A glutamate on a loop of the target, a VapC family toxin from a type II toxin-antitoxin system of Sphingobacteriaceae, lay ringed by heavy-chain residues of the starting antibody Fv. The binding effects described here, however plausible, are only predictions, with structures and outcomes alike computed rather than measured.

Target sequence: MKILLDAHTLIWFTEGDAKLSFNAKTEIAKDENQRFISIASLWEIVIKTSIGKLELNQSIIDVKTVLDVNNISLLGINFNHLSILLNLPQHHKDPFDRLIISQAISENLTIISSDQHFSAYPVPVIW

Starting design: VH: EVQLVQSGAEVKKPGESLKISCKGSGYTFTGSSIGWVRQMPGKGLEWMGYIYPGKSKTRYSEKFKVQVTISADKSISTAYLQWSSLKASDTAMYYCARRETISKEINGYDVWGQGTLVTVSS VL: DIVMTQTPLSLSVTPGQPASISCRSSQSLVYLDIYTLLHWYLQKPGQSPQLLIYEGSNRASGVPDRFSGSGSGTDFTLKISRVEAEDVGVYYCMQRTAYSVTFGQGTKVEIK

In silico complex, binder last:
Amino acid sequence: MKILLDAHTLIWFTEGDAKLSFNAKTEIAKDENQRFISIASLWEIVIKTSIGKLELNQSIIDVKTVLDVNNISLLGINFNHLSILLNLPQHHKDPFDRLIISQAISENLTIISSDQHFSAYPVPVIW
Amino acid sequence: EVQLVQSGAEVKKPGESLKISCKGSGYTFTGSSIGWVRQMPGKGLEWMGYIYPGKSKTRYSEKFKVQVTISADKSISTAYLQWSSLKASDTAMYYCARRETISKEINGYDVWGQGTLVTVSS
Amino acid sequence: DIVMTQTPLSLSVTPGQPASISCRSSQSLVYLDIYTLLHWYLQKPGQSPQLLIYEGSNRASGVPDRFSGSGSGTDFTLKISRVEAEDVGVYYCMQRTAYSVTFGQGTKVEIK
């Protein structure tokens, strides 16, 4: 199964935080799964850190190391993703969420997220 | 349940040292910061500074940065506010408050301690 | 530092009537039109402060829907649609940007 972590799922995974559900932890740990994080999610983390909304135990460089160690692939943004985003219904306004939804539709990914807003979209969500 | 429990009231004399504590429970201590807030008798709230225990990162208000030391002990989930030499003007209520540093939604101080009254008098 | 200015500093309200408290910041607290770094607290007599509204308009858990927050940029408002006796206390706005925290002066709300 191809899974896409949202920004907070990655943060909770890297920080070892109890907010990460048992199901999410289990799916991230499965060897047969392909794990992805969007460059948009890393950009969201950078922005939130720069304005003080997030403070991480680890620097953004350490997040890159966590991706490598845990075999989490970085997903870039392409025209197919943007084409889907252009026509995506406006069920909520978060631009980072809307982009990763569009990527998940385009790439047939299952989103790992606690965010209830994702259920309004045609993507499989696990939590 | 997320709780912050502060040490008891203190009666001190000018020139004495003091270290008051704030113990957190019911959450991941290293996933939050602890801020300290002073309230002088009959006055408003003044932010003094914070500590992010997960990294030894502290920040002080300019007003307070030479007057107090903020520290934490991660092994017992406890933050501290410390004076090396108390003054009568340090008489106040002192609150600790938690802010989640990795929360998706809330970015303010969402849990407060009960307060520690510090009285400094000759 | 970001200066937070509250008006009025004191408010006396007949029970059941609305109340409105203004908070103005010396610089914008809204980033990228998505992040609002402004919060409201209530300190009831003899109690610790408690979070009332976070990020401009979101009610904290257990806060009645008669409390609402609004505003953008530098101008923010807390409204109480119908003041009750339990709403007595001092209301503070607070900003928390990257590495700075500032409270407003407080607005004392009393029942008339």

That glutamate was target Glu55, numbering sequentially along each chain rather than by an antibody scheme. Heavy-chain CDR3 also reached target His8, Trp12 and Asp115, while light-chain CDR1 lay against target Ile47 and Ile51. Each candidate was made from the current lead, initially the starting design.

## Candidate 1

Judged against the starting design, heavy-chain Tyr52→Phe, Ile102→Thr and Lys104→Arg conferred improved predicted binding. Phe52 gave up the tyrosine's hydrogen bonds but rested against target Glu55, Leu56 and Asn57. Thr102 traded some packing for an additional hydrogen bond to target Trp12. Arg104 kept the salt bridges to target Asp6 and Asp115, losing a backbone hydrogen bond to His8 but gaining a bond to Ser114. All three edits were carried forward, although none could be credited individually.

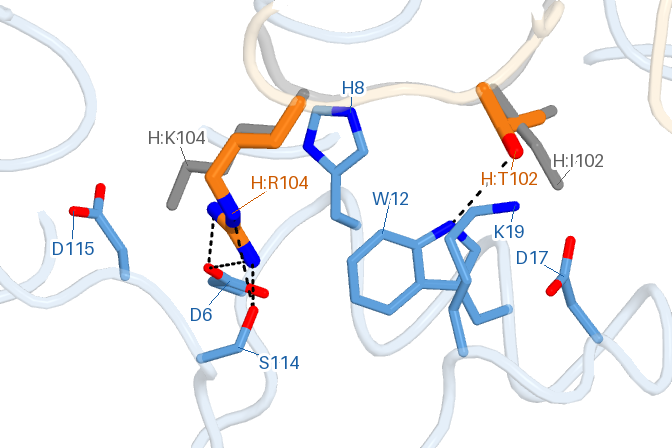
Heavy-chain Ile102→Thr and Lys104→Arg, with old side chains gray, new ones orange, and target residues including Asp6, Trp12 and Asp115 blue. These views use one predicted model apiece and draw its polar contacts as dashes; only those that persist from model to model count as bonds in the text.

## Candidate 2

With heavy-chain Phe52→Trp and light-chain Glu55→Leu, the binder was expected to bind far less avidly than the current lead. No reliable binding geometry emerged. Leucine could not keep the salt bridge to target Lys53, and tryptophan may have crowded target Glu55 through Asn57, but their effects could not be separated.

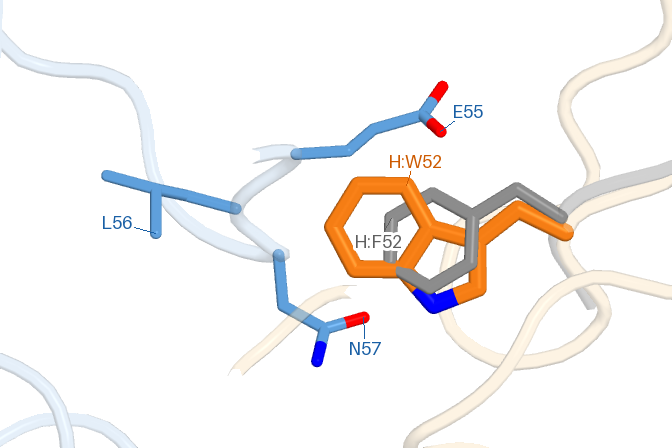
Heavy-chain Phe52→Trp, laid onto the earlier pose beside target Glu55, Leu56 and Asn57.

## Candidate 3

As far as predicted binding went, heavy-chain Arg99→Tyr and Asn107→Leu with light-chain Asp33→Ile were strongly detrimental. In the lead, Arg99 paired with target Glu55, Asn107 lay against target Lys53, and Asp33 had no persistent partner. The variant could not be placed with confidence, leaving the lost charge pair as just one possible cause.

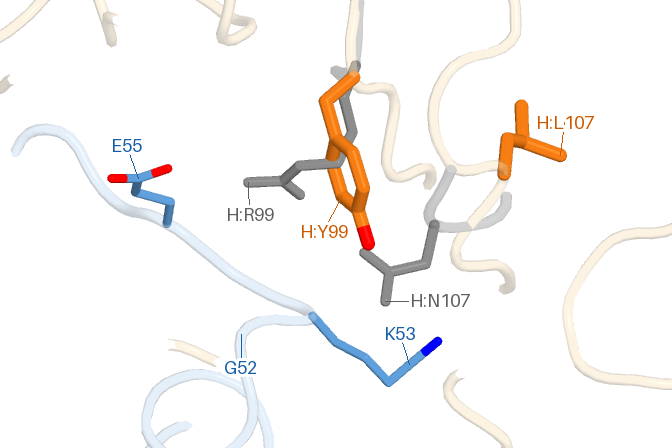
Heavy-chain Arg99→Tyr and Asn107→Leu, laid onto the earlier pose beside target Gly52, Lys53 and Glu55.

## Candidate 4

The variant carrying heavy-chain Phe52→Trp with light-chain Tyr31→Leu and Leu37→Phe was modelled as a severely compromised binder. Tyr31 had covered target Ile47 and Ile51, and Leu37 had met Ile51 and Lys53. Reshaping both while enlarging the ring beside target Leu56 may have spoiled the fit, although the new pose was too uncertain to tell.

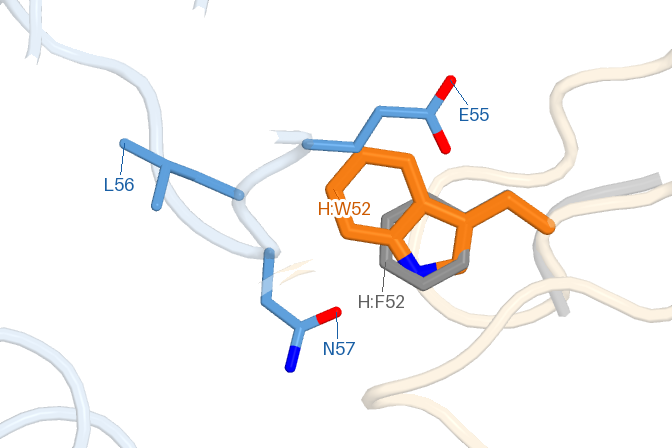
Heavy-chain Phe52→Trp with target Glu55, Leu56 and Asn57.

## Candidate 5

For heavy-chain Arg99→Met alone, the computed binding verdict was unfavorable. The salt bridge to target Glu55 disappeared, and methionine found no lasting contact in its place. Heavy-chain Tyr50 also lost its packing against that glutamate. Since methionine is long but uncharged, length alone appeared insufficient here.

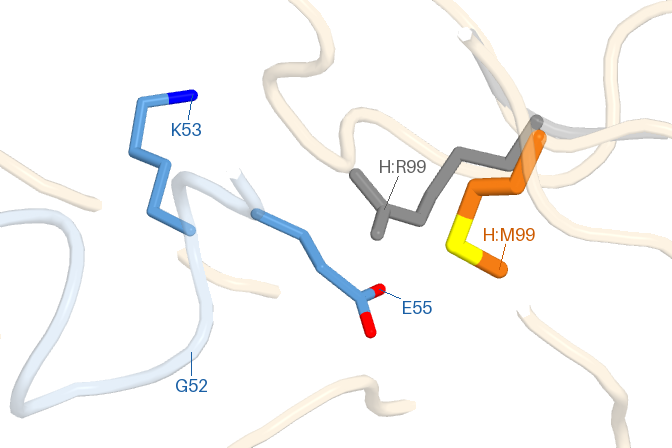
Heavy-chain Arg99→Met with target Gly52, Lys53 and Glu55.

## Candidate 6

Heavy-chain Arg104→Tyr with light-chain Leu37→Ile marked a large predicted regression from the current lead. No dependable pose was found. Tyrosine could not reproduce arginine's salt bridges to target Asp6 and Asp115, a plausible cost, although altered branching beside target Ile51 and Lys53 may also have contributed.

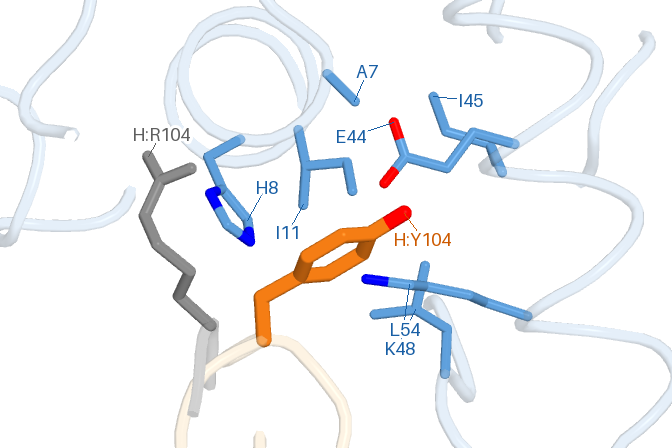
Heavy-chain Arg104→Tyr with target residues including His8, Ile11, Glu44 and Lys48.

## Candidate 7

Judged against the current lead, heavy-chain Gly31→Asn and Thr102→His improved the modelled binding. Where glycine had made no stable contact, Asn31 hydrogen-bonded to target Asp17 and Asn57. His102 kept the backbone bond to target Trp12, extended its packing from Ile11 to Glu15 and Leu56, and hydrogen-bonded to Glu15 and the Glu55 backbone. These larger polar side chains seemed to bridge two stretches of the target, and they were carried forward together.

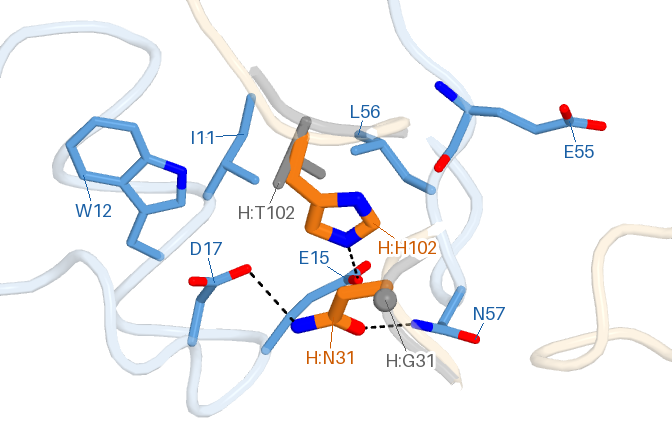
Heavy-chain Gly31→Asn and Thr102→His with target residues including Glu15, Asp17, Glu55 and Asn57.

## Candidate 8

With heavy-chain Thr101→Lys and light-chain Ile34→Phe, the binder was predicted to hold the target far less avidly. Lys101 gained a salt bridge to target Glu15, and Phe34 spread from target Pro95 onto Lys93 and Asp94. However, threonine's side-chain hydrogen bond to the target Glu55 backbone was lost, as were bonds from heavy-chain Thr30 and Asn31 to target Asn57. The new contacts apparently did not repay that disturbance.

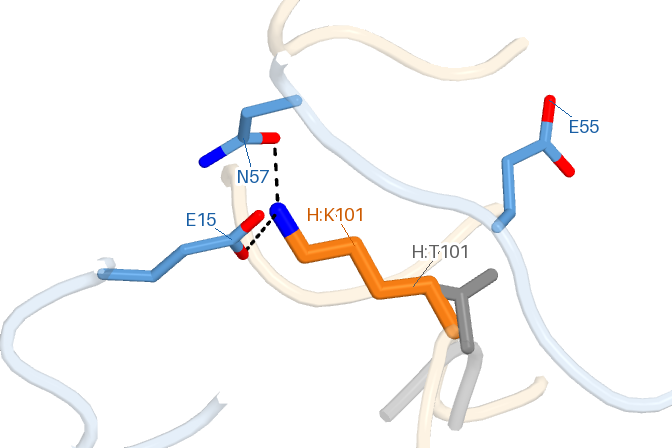
Heavy-chain Thr101→Lys with target Glu15, Glu55 and Asn57.

## Candidate 9

In terms of computed binding, heavy-chain Phe52→Arg was detrimental. Arginine hydrogen-bonded to the target backbone at Glu55 and Leu56 but surrendered the ring's packing against Leu56 and Asn57. Heavy-chain Tyr50 and Lys57 also lost contacts with target Glu55, suggesting that a flat ring suited this loop better than a flexible cation.

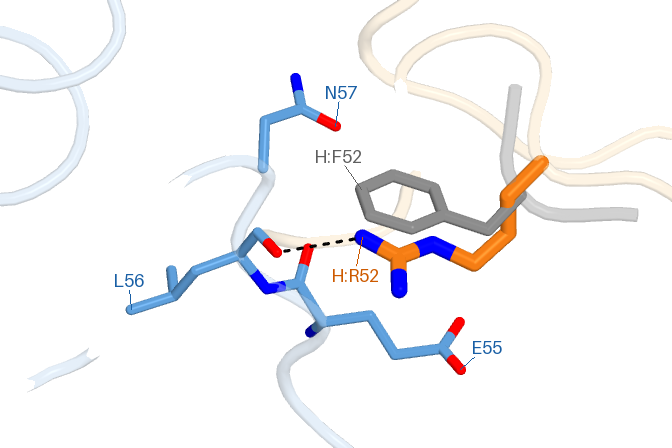
Heavy-chain Phe52→Arg with target Glu55, Leu56 and Asn57.

## Candidate 10

The light-chain Leu37→Trp variant behaved as a compromised binder in the predictions. Tryptophan pressed against target Ile51, which leucine had only grazed, but heavy-chain Arg99 and Arg104 lost hydrogen bonds to target Gly52 and His8, respectively. The added bulk may have shifted heavy-chain CDR3.

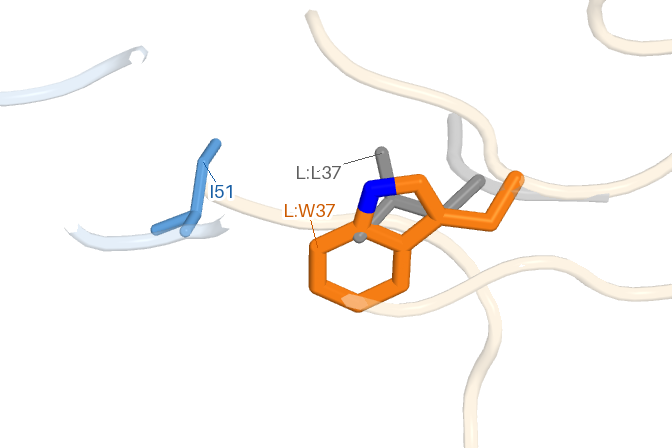
Light-chain Leu37→Trp with target Ile51.

## Candidate 11

For heavy-chain Tyr50→His with light-chain Tyr31→Phe and Tyr35→Gly, the predicted verdict was strongly unfavorable. Phe31 preserved contact with target Ile51, but His50 lost both the hydrogen bond and the packing to target Glu55. Gly35 merely brushed target Lys53, whereas tyrosine had covered Lys48, Ile51 and Lys53. Either loss might have driven the decline.

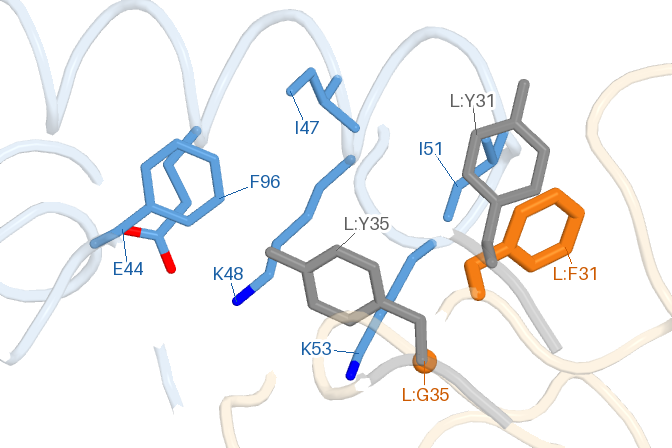
Light-chain Tyr35→Gly and Tyr31→Phe with target residues including Lys48, Ile51 and Lys53.

## Candidate 12

Heavy-chain Thr101→Ile represented a computed regression from the current lead. Isoleucine kept the packing and main-chain pairing with target Glu55 but had no hydroxyl to bond to that residue's backbone. Lysine had lost the same bond, suggesting that this position favored a small hydroxyl-bearing side chain.

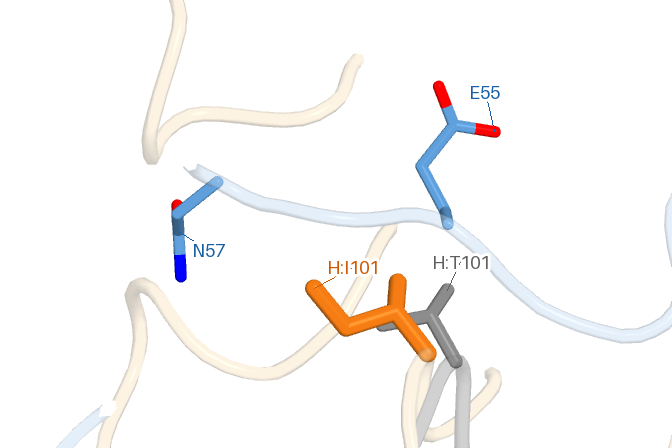
Heavy-chain Thr101→Ile with target Glu55 and Asn57.

## Candidate 13

Judged against the current lead, heavy-chain Lys57→Ala conferred essentially no change in predicted binding. A salt bridge to target Glu55 gave way to a glancing contact, so this charge pair appeared more dispensable than that of heavy-chain Arg99. The lead retained Lys57.

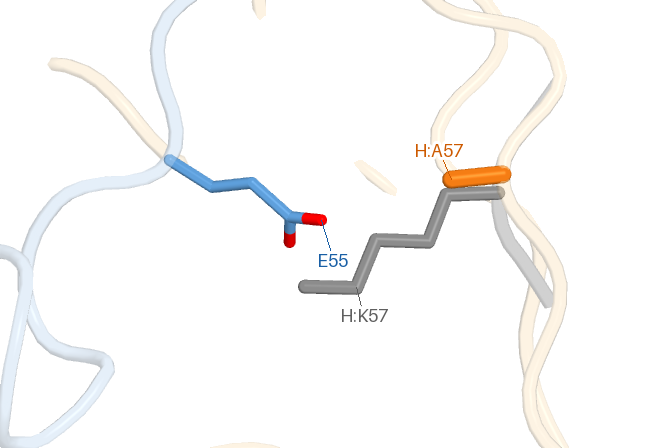
Heavy-chain Lys57→Ala with target Glu55.

## Candidate 14

With heavy-chain Glu100→Asp, the binder was expected to bind more avidly, and the edit was carried forward. The shorter acid kept the salt bridge to target Lys19, and heavy-chain Asn31 gained a hydrogen bond to the target Glu15 backbone. Yet Asp100 approached the like-charged target Asp17, and heavy-chain Arg104 lost its salt bridge to target Asp115. The contacts did not clearly explain the gain.

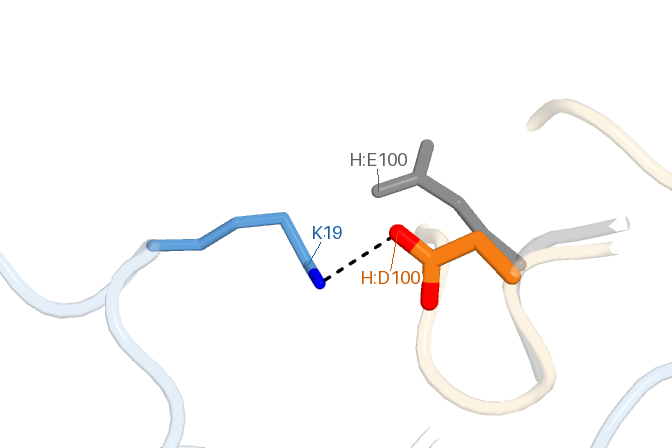
Heavy-chain Glu100→Asp with target Lys19.

## Candidate 15

As far as modelled binding went, heavy-chain Lys55→Asn and Arg99→Asn with light-chain Tyr35→Gln were highly detrimental. Asn55 exchanged packing against target Asn57 for a hydrogen bond to the Leu56 backbone. Asn99 lost arginine's links to target Gly52, Lys53 and Glu55, while Gln35 met target Ile51 and Lys53 but no longer Ile47 or Lys48. The result was consistent with earlier replacements of Arg99 and Tyr35, without isolating either.

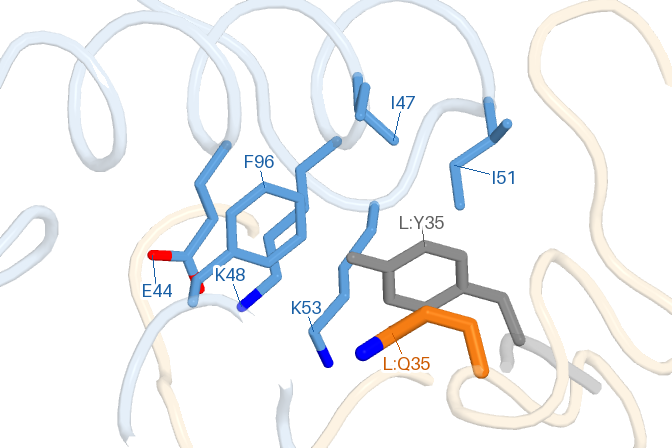
Light-chain Tyr35→Gln with target residues including Ile47, Lys48, Ile51 and Lys53.

## Candidate 16

The variant with heavy-chain Lys55→Ile, Lys57→Met and Arg104→Gln was predicted to be a badly compromised binder. Ile55 still touched target Asn57, while Met57 lost the salt bridge to target Glu55. Gln104 retained contact with target His8 and Ser114 but lost the salt bridge to Asp6. Because alanine had been tolerated at position 57, neutralizing position 104 seemed the likelier cause.

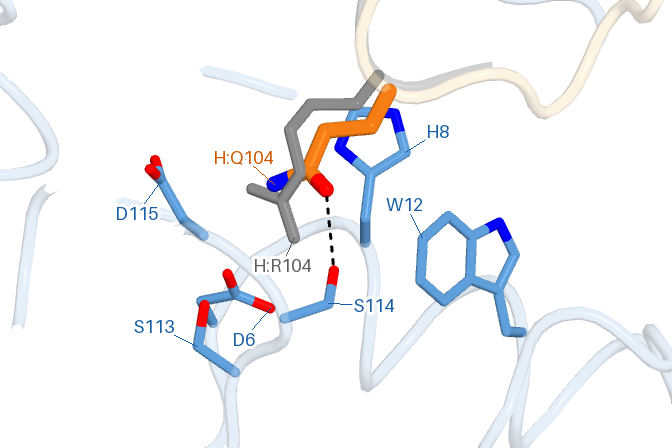
Heavy-chain Arg104→Gln with target residues including Asp6, His8, Ser114 and Asp115.

## What the predictions favored

Candidate 14 was the best design overall, with a confidently modelled interface and far better predicted binding than the start. It carried heavy-chain Gly31→Asn, Tyr52→Phe, Glu100→Asp, Ile102→His and Lys104→Arg, with the light chain unchanged.

Final design: VH: EVQLVQSGAEVKKPGESLKISCKGSGYTFTNSSIGWVRQMPGKGLEWMGYIFPGKSKTRYSEKFKVQVTISADKSISTAYLQWSSLKASDTAMYYCARRDTHSREINGYDVWGQGTLVTVSS VL: DIVMTQTPLSLSVTPGQPASISCRSSQSLVYLDIYTLLHWYLQKPGQSPQLLIYEGSNRASGVPDRFSGSGSGTDFTLKISRVEAEDVGVYYCMQRTAYSVTFGQGTKVEIK

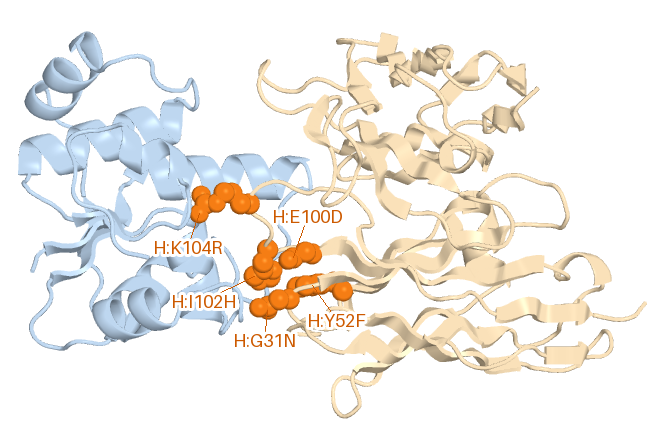
The final complex, with the target pale blue, the binder pale orange and side chains that differ from the start as orange spheres.

The predictions favored a binder that held the target's Glu55 loop through a positive charge at heavy-chain 99, a small hydroxyl-bearing residue at 101 and a phenyl ring at 52. They also preferred aspartate to glutamate at heavy-chain 100, opposite target Lys19. Combined edits gave less direct support for heavy-chain Tyr50, for the polar bridging of Asn31 and His102, and for Arg104 beside target Asp6. The same held for light-chain Tyr35 across target Ile47, Lys48 and Ile51.

The predictions disfavored neutralizing heavy-chain 99 and probably 104, enlarging heavy-chain 101, and placing arginine at heavy-chain 52 or tryptophan at light-chain 37. Added contacts tended not to help when they cost existing hydrogen bonds to the target's loop from Gly52 to Asn57.